Side-chain replacements in a minibinder against a streptococcal HicB antitoxin

The starting design is an 84-residue minibinder that lays a helix and a strand against its target, a HicB family antitoxin from a Streptococcus type II toxin-antitoxin system. All structures and outcomes here are computed predictions, not measurements.

Target sequence: MVSVEKVYYPAYVIQDSEGGYKAYLPDFGNDCIASSNNLQETVKGAREALHTCIFKHAQQGNKLPKPYTGTPLTTGLLVEIDVWLEPIIDRANMQAVNKNTTAPRWLIRLAEEKGINFSEVLQAALKQELGITNYIPRAIFDDEDSKGE

Starting design: MRRRRLTREERYRKIDEIARLLSEFAELNNVQVYVRINDDGDSYTIYFRVNDLSDVSDFINKLRELGKVRVRSRDGRIIVWIDI

Computed backbone of the complex, before any changes:
């Protein structure tokens, strides 16, 4: 049984004198991550940026910052963005990453002549060394509902 | 009374005025204002803490001009819901 909890991260939103909006994610950095002339679009952009930040942290194996630990740059509104962490983290963990490696030239040449898929061999060898059985099929169907909506 | 559905322009204007009122209230009262917005952008949950309630009434009345407002207050914590 998996417990999925909703987490909130603040998006700091400033309205400028021209009526535009800028959003920041204080827990992840000081850069403006979304801007629009419309608050709803700005908040939507901040939500998308938050999802991307979480995905990238998980993909790199980095811990997420604890929500509400970053300091806003100036006074403004803290728009609380809800997010379901586990679906994002699960998707990030299933993404393949590049790993630069080397091997003796004679071995690489023979493997290329045989048409060997280096990625597949690497994954199989890593799983064997780690004592991991084959792939968990559950993650394959992570977007069936979003595709129909 | 049942509200008719807002046009896109009417919705944007009300959303923009809500944002202005929240920012103005936060700045003038030196109060951190927290906001949750539903996916459609037509329902807002607003909360903050104040030591003095005297400025809150005017702020609430201005919000009532923009939508249906509910308010709860406990121990200096104010929660406001607005639906536009």
């Amino acid at each position: 049984m998996v417990s999925v909890e909703k987490v909130y991260y603040p998006a700091y939103v400033i309205q400028d004198s021209e009526g535009g909006y800028k959003a920041y994610l204080p827990d992840f950095g000081n850069d403006c991550i979304a801007s629009s002339n419309n608050l709803q679009e700005t908040v939507k952009g901040a939500r998308e940026a938050l999802h991307t930040c979480i995905f990238k942290h998980a993909q790199q194996g980095n811990k997420l910052p604890k929500p509400y630990t970053g300091t806003p740059l100036t006074t403004g509104l803290l728009v609380e963005i809800d997010v379901w962490l586990e679906p994002i983290i699960d998707r990030a963990n299933m993404q393949a990453v590049n790993k630069n490696t080397t091997a003796p030239r004679w071995l690489i040449r023979l493997a290329e002549e045989k048409g060997i898929n280096f990625s597949e061999v690497l994954q199989a060898a890593l799983k064997q060394e780690l004592g991991i059985t084959n792939y968990i099929p559950r993650a394959i169907f992570d977007d069936e509902d979003s595709k129909g909506e | 009374m049942r509200r008719r559905r807002l046009t896109r322009e009417e919705r944007y204007r009300k959303i923009d005025e809500i944002a202005r009122l929240l920012s103005e209230f936060a700045e003038l009262n030196n109060v951190q204002v927290y906001v949750r917005i539903n996916d459609d952008g037509d329902s807002y949950t607003i909360y903050f803490r104040v030591n003095d309630l005297s400025d809150v009434s005017d702020f609430i009345n201005k919000l009532r001009e923009l939508g249906k407002v509910r308010v709860r207050s406990r121990d200096g914590r104010i929660i406001v819901w607005i639906d536009i």

The binder's first strand pairs with a target strand, the backbones of binder Val33 and Val35 hydrogen bonding to the stretch from target Leu78 to Glu80. Binder Tyr34, Arg36 and Tyr47 gather around that glutamate. Along the binder's first helix, Tyr12, Ile15, Ala19 and Leu22 rest on target Asn38, Leu39, Tyr21 and Leu77, respectively. Each variant is made from the running best, initially this design, and its replacements are carried forward only if it ranks higher.

1. Arg11Met and Ser23Arg replace helix residues that graze target Gln40 and Leu77, respectively. The pair is predicted to render the binder far less potent than the running best. No reliable bound arrangement emerges, and such light original contacts do not explain the loss.

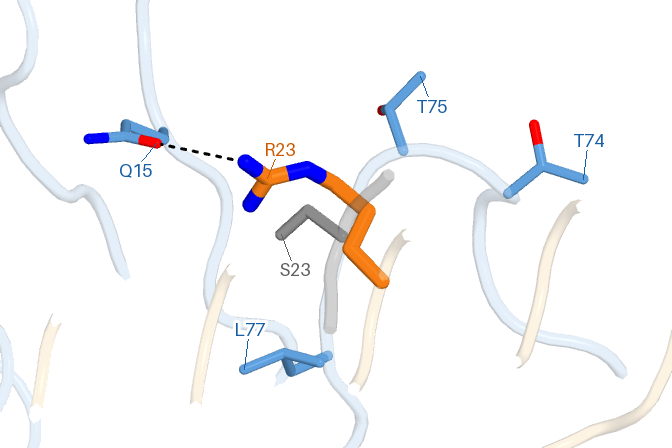
Ser23Arg near target Gln15, Thr74, Thr75 and Leu77, with the old side chain gray, the new one orange and target residues blue. Only one of the repeated predictions is pictured each time, with dashes for its possible hydrogen bonds; the text follows the consensus of the predictions, so the two can differ.

2. The binder is changed by Arg36Leu, at a strand residue that lies against target Tyr8 and forms a salt bridge with Glu80. What follows for predicted binding is severe impairment. The complex cannot be modelled with confidence, plausibly because leucine has neither the charge nor the reach to pair with the glutamate.

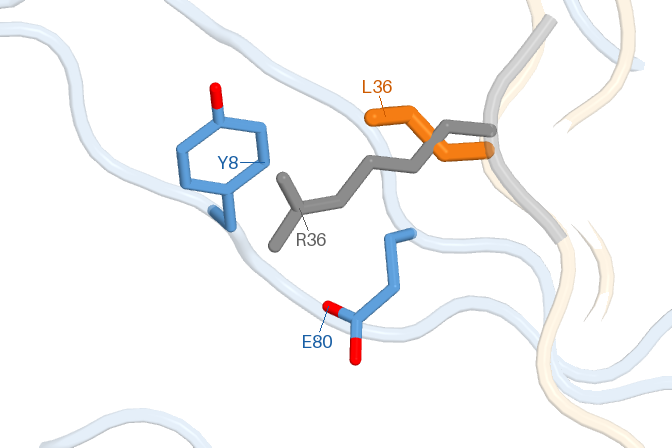
Arg36Leu beside target Tyr8 and Glu80.

3. Val35Gln alters a strand residue whose backbone bonds to target Leu78 and Glu80. When introduced, it greatly impairs computed binding. The binder's placement becomes uncertain, and a polar amide probably fits poorly beside the target's hydrophobic Leu39 and Val79.

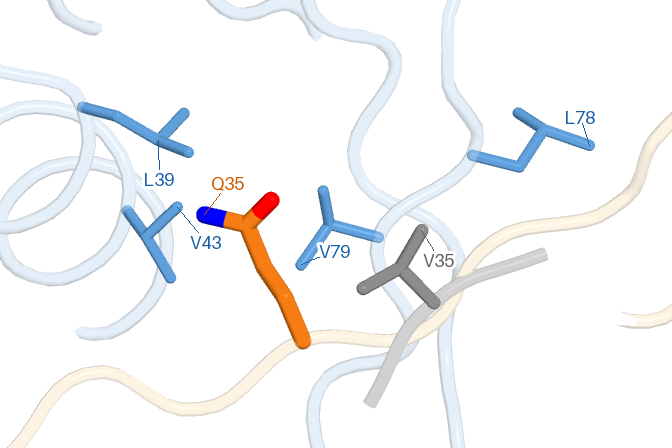
Val35Gln laid onto the earlier design's pose, near target Leu39, Val43, Leu78 and Val79.

4. Gly41Leu adds a side chain at a loop position that only brushes target Gln40. Predicted binding suffers badly. No dependable complex results; the loop may need glycine's backbone freedom or lack room for leucine.

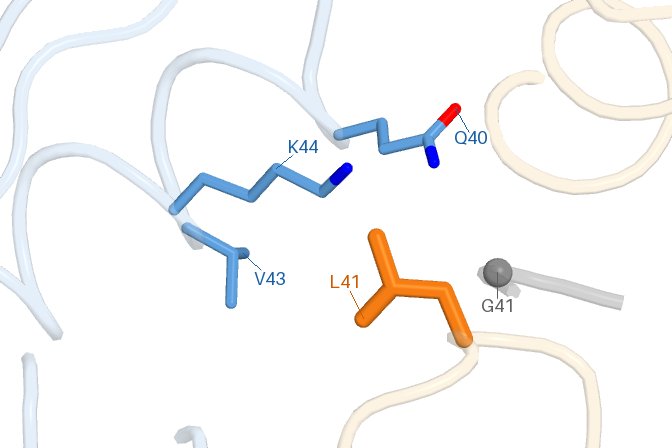
Gly41Leu near target Gln40, Val43 and Lys44.

5. Gln32Tyr changes a loop residue resting on target Leu78, and Val35Tyr changes the strand residue paired with target Leu78 and Glu80. Together they make for a far worse predicted binder. Its position is unresolved. A ring at binder position 35 might crowd the paired strands, though either replacement could be responsible.

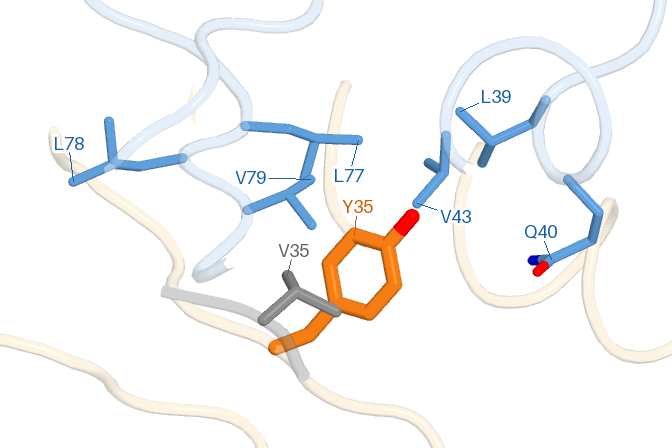
Val35Tyr among target Leu39, Val43, Leu77 and Val79.

6. Leu22Tyr replaces a helix contact with target Leu77, while Tyr47Arg replaces a second-strand residue hydrogen bonded to target Glu80. The two are expected to leave the binder much less potent. Without a trustworthy model of the complex the cause stays open, but adding a positive charge near the glutamate does not rescue this pair.

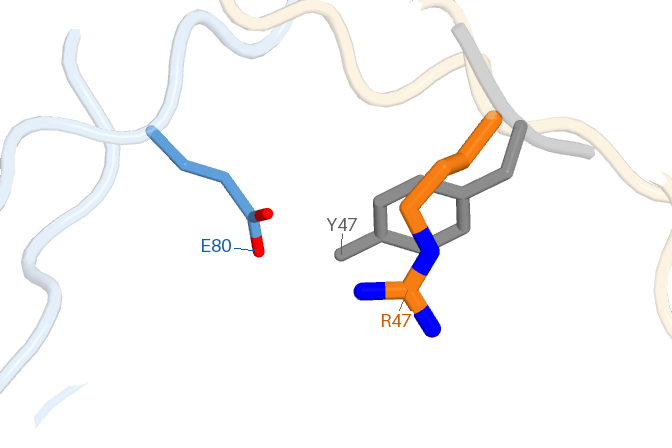
Tyr47Arg laid onto the earlier design's pose, with target Glu80.

7. The binder is changed by Ala19Leu, where the helix meets target Tyr21, and Arg36Tyr, where the strand meets target Tyr8 and Glu80. A large impairment of modelled binding follows. The binder finds no clear placement. Losing the arginine could suffice, as variant 2 suggests, so the effect of the larger helix residue is unknown.

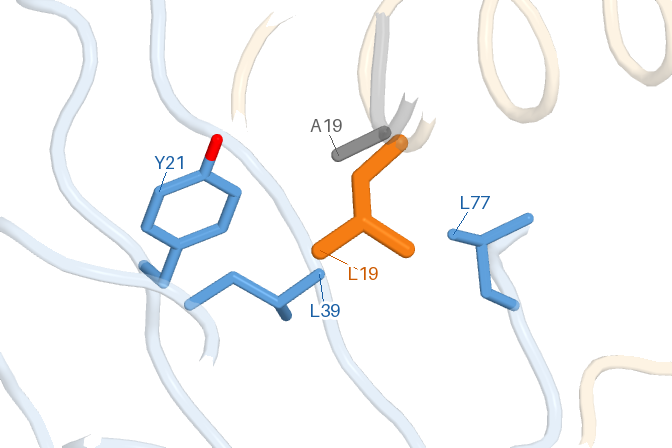
Ala19Leu laid onto the earlier design's pose, near target Tyr21, Leu39 and Leu77.

8. Arg36Lys alters the salt-bridge partner of target Glu80, and Asp39Glu lengthens a strand residue that skims target Gln40 and Arg47. Introduced together, they impair predicted binding. The bound arrangement is doubtful although both charges are preserved, which hints that side-chain shape, perhaps arginine's broad guanidinium group, also matters.

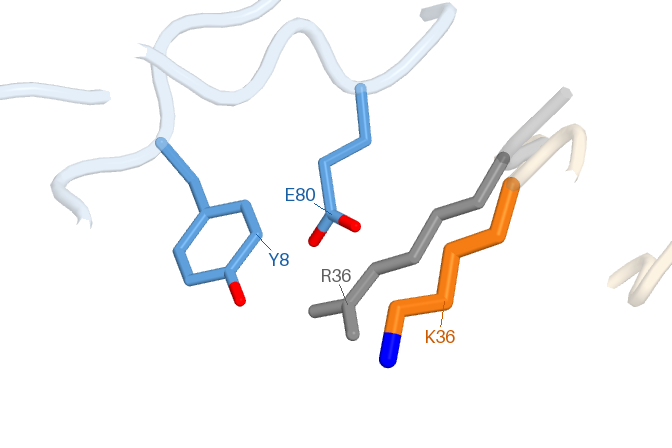
Arg36Lys beside target Tyr8 and Glu80.

9. Leu22Phe and Arg36Phe put aromatic rings at the helix contact with target Leu77 and the strand contact with target Tyr8 and Glu80. Computed binding suffers heavily. Again no convincing complex forms, consistent with a need for the salt bridge, although the helix replacement may contribute.

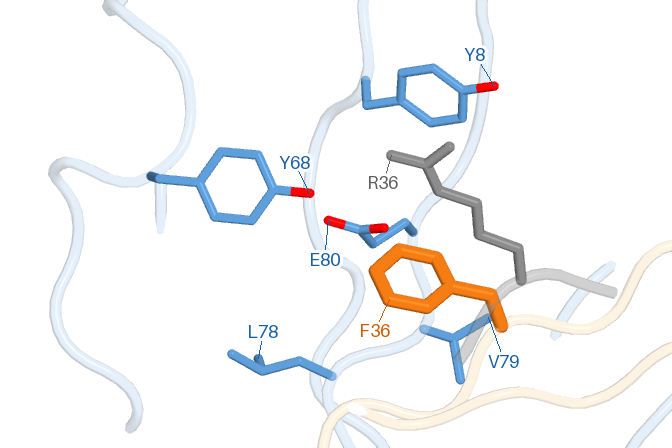
Arg36Phe laid onto the earlier design's pose, near target Tyr8, Tyr68 and Glu80.

10. Ala26Gln changes a helix residue with no lasting target contact, and Val35Ile enlarges the residue backbone-bonded to target Leu78 and Glu80. They make for a better predicted binder, which becomes the running best. Binder Gln26 hydrogen bonds to the backbone of target Gly76. Binder Ile35 keeps the strand pairing and adds packing against target Leu77 and Val79, while binder Ile37 now meets target Val43. The extra methyl group plausibly fills hydrophobic space, but the credit cannot be divided.

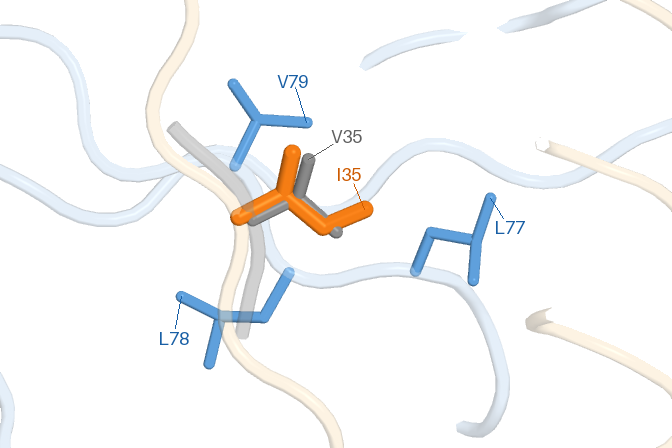
Val35Ile against target Leu77, Leu78 and Val79.

11. Gln32Asn shortens a residue now touching target Pro72 and Leu78, and Ile35Val trims the one lying on target Leu77 and Val79. The pair is predicted to render the binder far less potent. Binder Asn32 keeps only Pro72, and binder Val35 loses Leu77 while retaining Val79 and its backbone bonds. Strand pairing apparently needs support from side chains of sufficient reach.

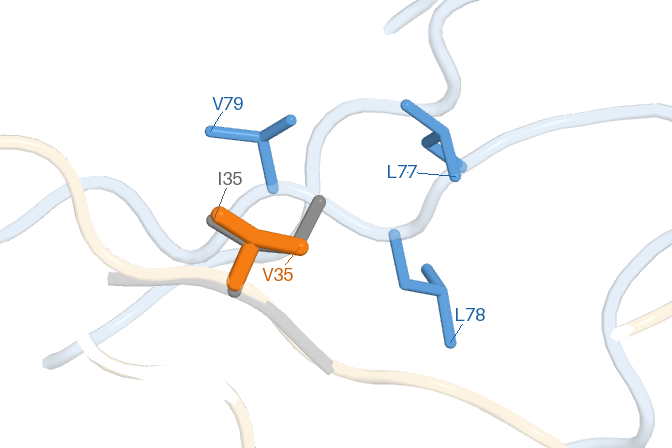
Ile35Val against target Leu77, Leu78 and Val79.

12. The binder is changed by Tyr44Thr, at a second-strand position without persistent target contact. What follows is enhanced predicted binding, and the replacement is kept. Thr44 makes no steady contact either, so the effect is probably indirect. Binder Arg8 gains a salt bridge to target Glu41, and binder Tyr12 and Asp16 settle against target Glu41 and Asn38, respectively. Meanwhile binder Ile37 leaves target Val43 and Val79, and binder Tyr47 loses its hydrogen bond to target Glu80.

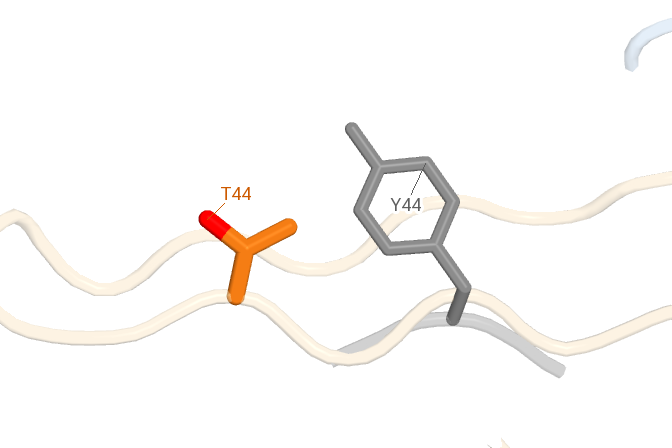
Tyr44Thr, with the old binder laid onto the new pose and no target residue close enough to draw.

13. Ile37Val shortens a strand residue that leans on target Leu39. When introduced, it impairs modelled binding. The valine touches target Val43 instead, suggesting that isoleucine's reach to Leu39 is worth more in this arrangement.

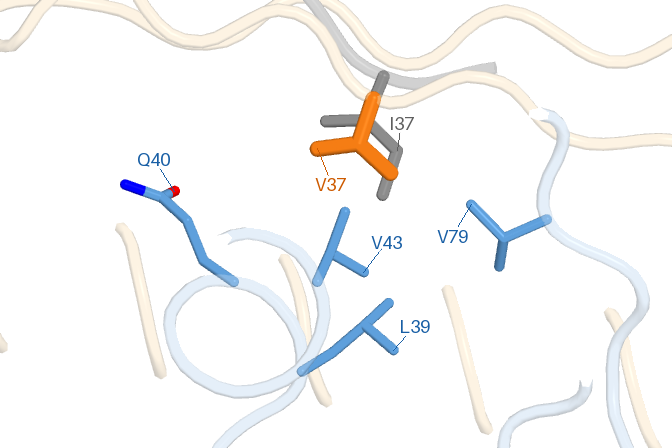
Ile37Val near target Leu39, Gln40, Val43 and Val79.

14. Ile15Val trims a helix residue packed against target Leu39, and Ser23Glu adds a charge where the helix grazes target Leu77. Predicted binding improves, and both join the running best. Binder Val15 touches target Leu39 and Gln40, binder Glu23 remains marginal, and binder Gln32 loses target Pro72. The smaller valine may let the helix seat more comfortably, though neither replacement is tested alone.

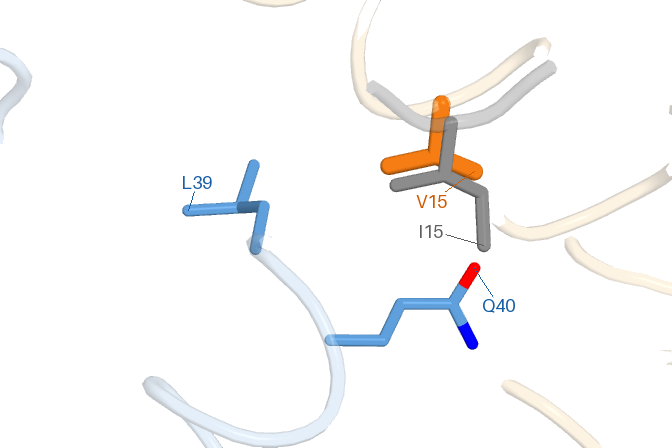
Ile15Val beside target Leu39 and Gln40.

15. Leu22Tyr and Gln26Asn alter helix residues now in only light contact, the first with target Leu77 and the second with target Thr75, Gly76 and Leu77. They make for a much worse computed binder. No reliable placement is found. Every variant with a ring at binder position 22 fares badly, which suggests crowding, but each carries another replacement.

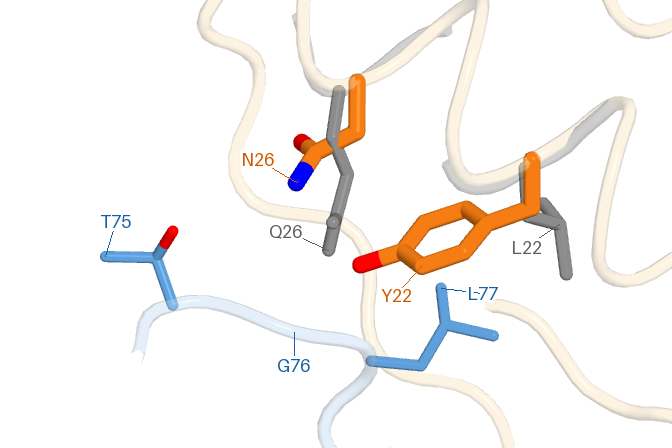
Gln26Asn and Leu22Tyr laid onto the earlier design's pose, near target Thr75, Gly76 and Leu77.

16. Val15Asn makes the contact with target Leu39 and Gln40 polar, and Ile35Trp enlarges the contact with target Leu77 and Val79. The binder is expected to be far less potent. Its Asn15 scarcely reaches those partners, while its Trp35 keeps the old contacts and adds target Leu39. Despite some new packing elsewhere, binder Asp16, Ile37 and Asp39 lose contacts with target Asn38, Leu39 and Gln40, respectively. The bulky ring, the polar amide or both may unseat the binder from this patch.

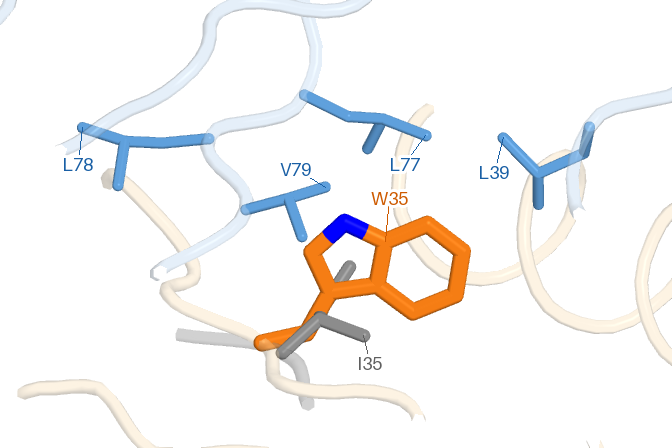
Ile35Trp among target Leu39, Leu77, Leu78 and Val79.

17. The binder is changed by Asp16Phe, at a helix residue that touches target Tyr21 and Asn38 and hydrogen bonds to the Leu39 backbone, and by Gln32Val, at the loop contact with target Leu78. Predicted binding is greatly impaired. The complex is too uncertain to read, but phenylalanine cannot supply that hydrogen bond, and valine may fall short of Leu78.

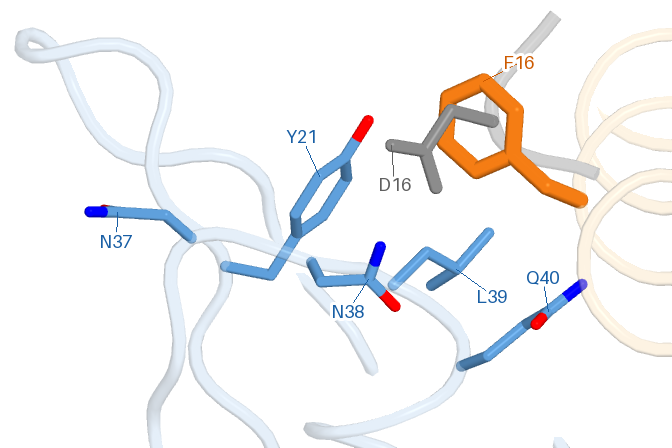
Asp16Phe near target Tyr21, Asn38 and Leu39.

The best design overall is variant 14, which carries Ile15Val, Ser23Glu, Ala26Gln, Val35Ile and Tyr44Thr. It is predicted to bind far better than the start, and its interface is modelled with confidence.

Final design: MRRRRLTREERYRKVDEIARLLEEFQELNNVQVYIRINDDGDSTTIYFRVNDLSDVSDFINKLRELGKVRVRSRDGRIIVWIDI

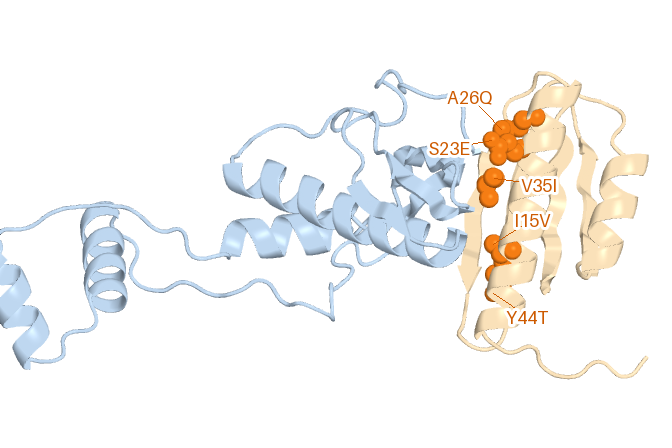
The whole final complex, with the target pale blue, the binder pale orange and side chains that differ from the start as orange spheres.

The predictions favor a binder strand that pairs with target Leu78 and Glu80 and is backed by well-fitted side chains. Binder position 35 does best in designs with isoleucine, a medium-sized hydrophobic residue covering target Leu77 and Val79. Position 36 favors arginine, which engages target Tyr8 and Glu80, and position 37 favors isoleucine over valine, against target Leu39. In the final model, binder Gln32 and Tyr34 cover target Leu78, binder Arg49 also forms a salt bridge with Glu80, and binder Asp39 hydrogen bonds to target Gln40.

On the binder helix, the favored design presents Tyr12, a small hydrophobic residue at 15 and a hydrogen-bonding aspartate at 16 to the target's Asn38 to Glu41 stretch. Away from the interface, threonine is preferred to tyrosine at binder position 44. The predictions argue most directly against leucine in place of binder Arg36 or Gly41 and against polar glutamine at 35. On the weaker evidence of paired replacements, they also discourage other substitutes for Arg36, rings at 16, 22 or 35, and shorter side chains at 32.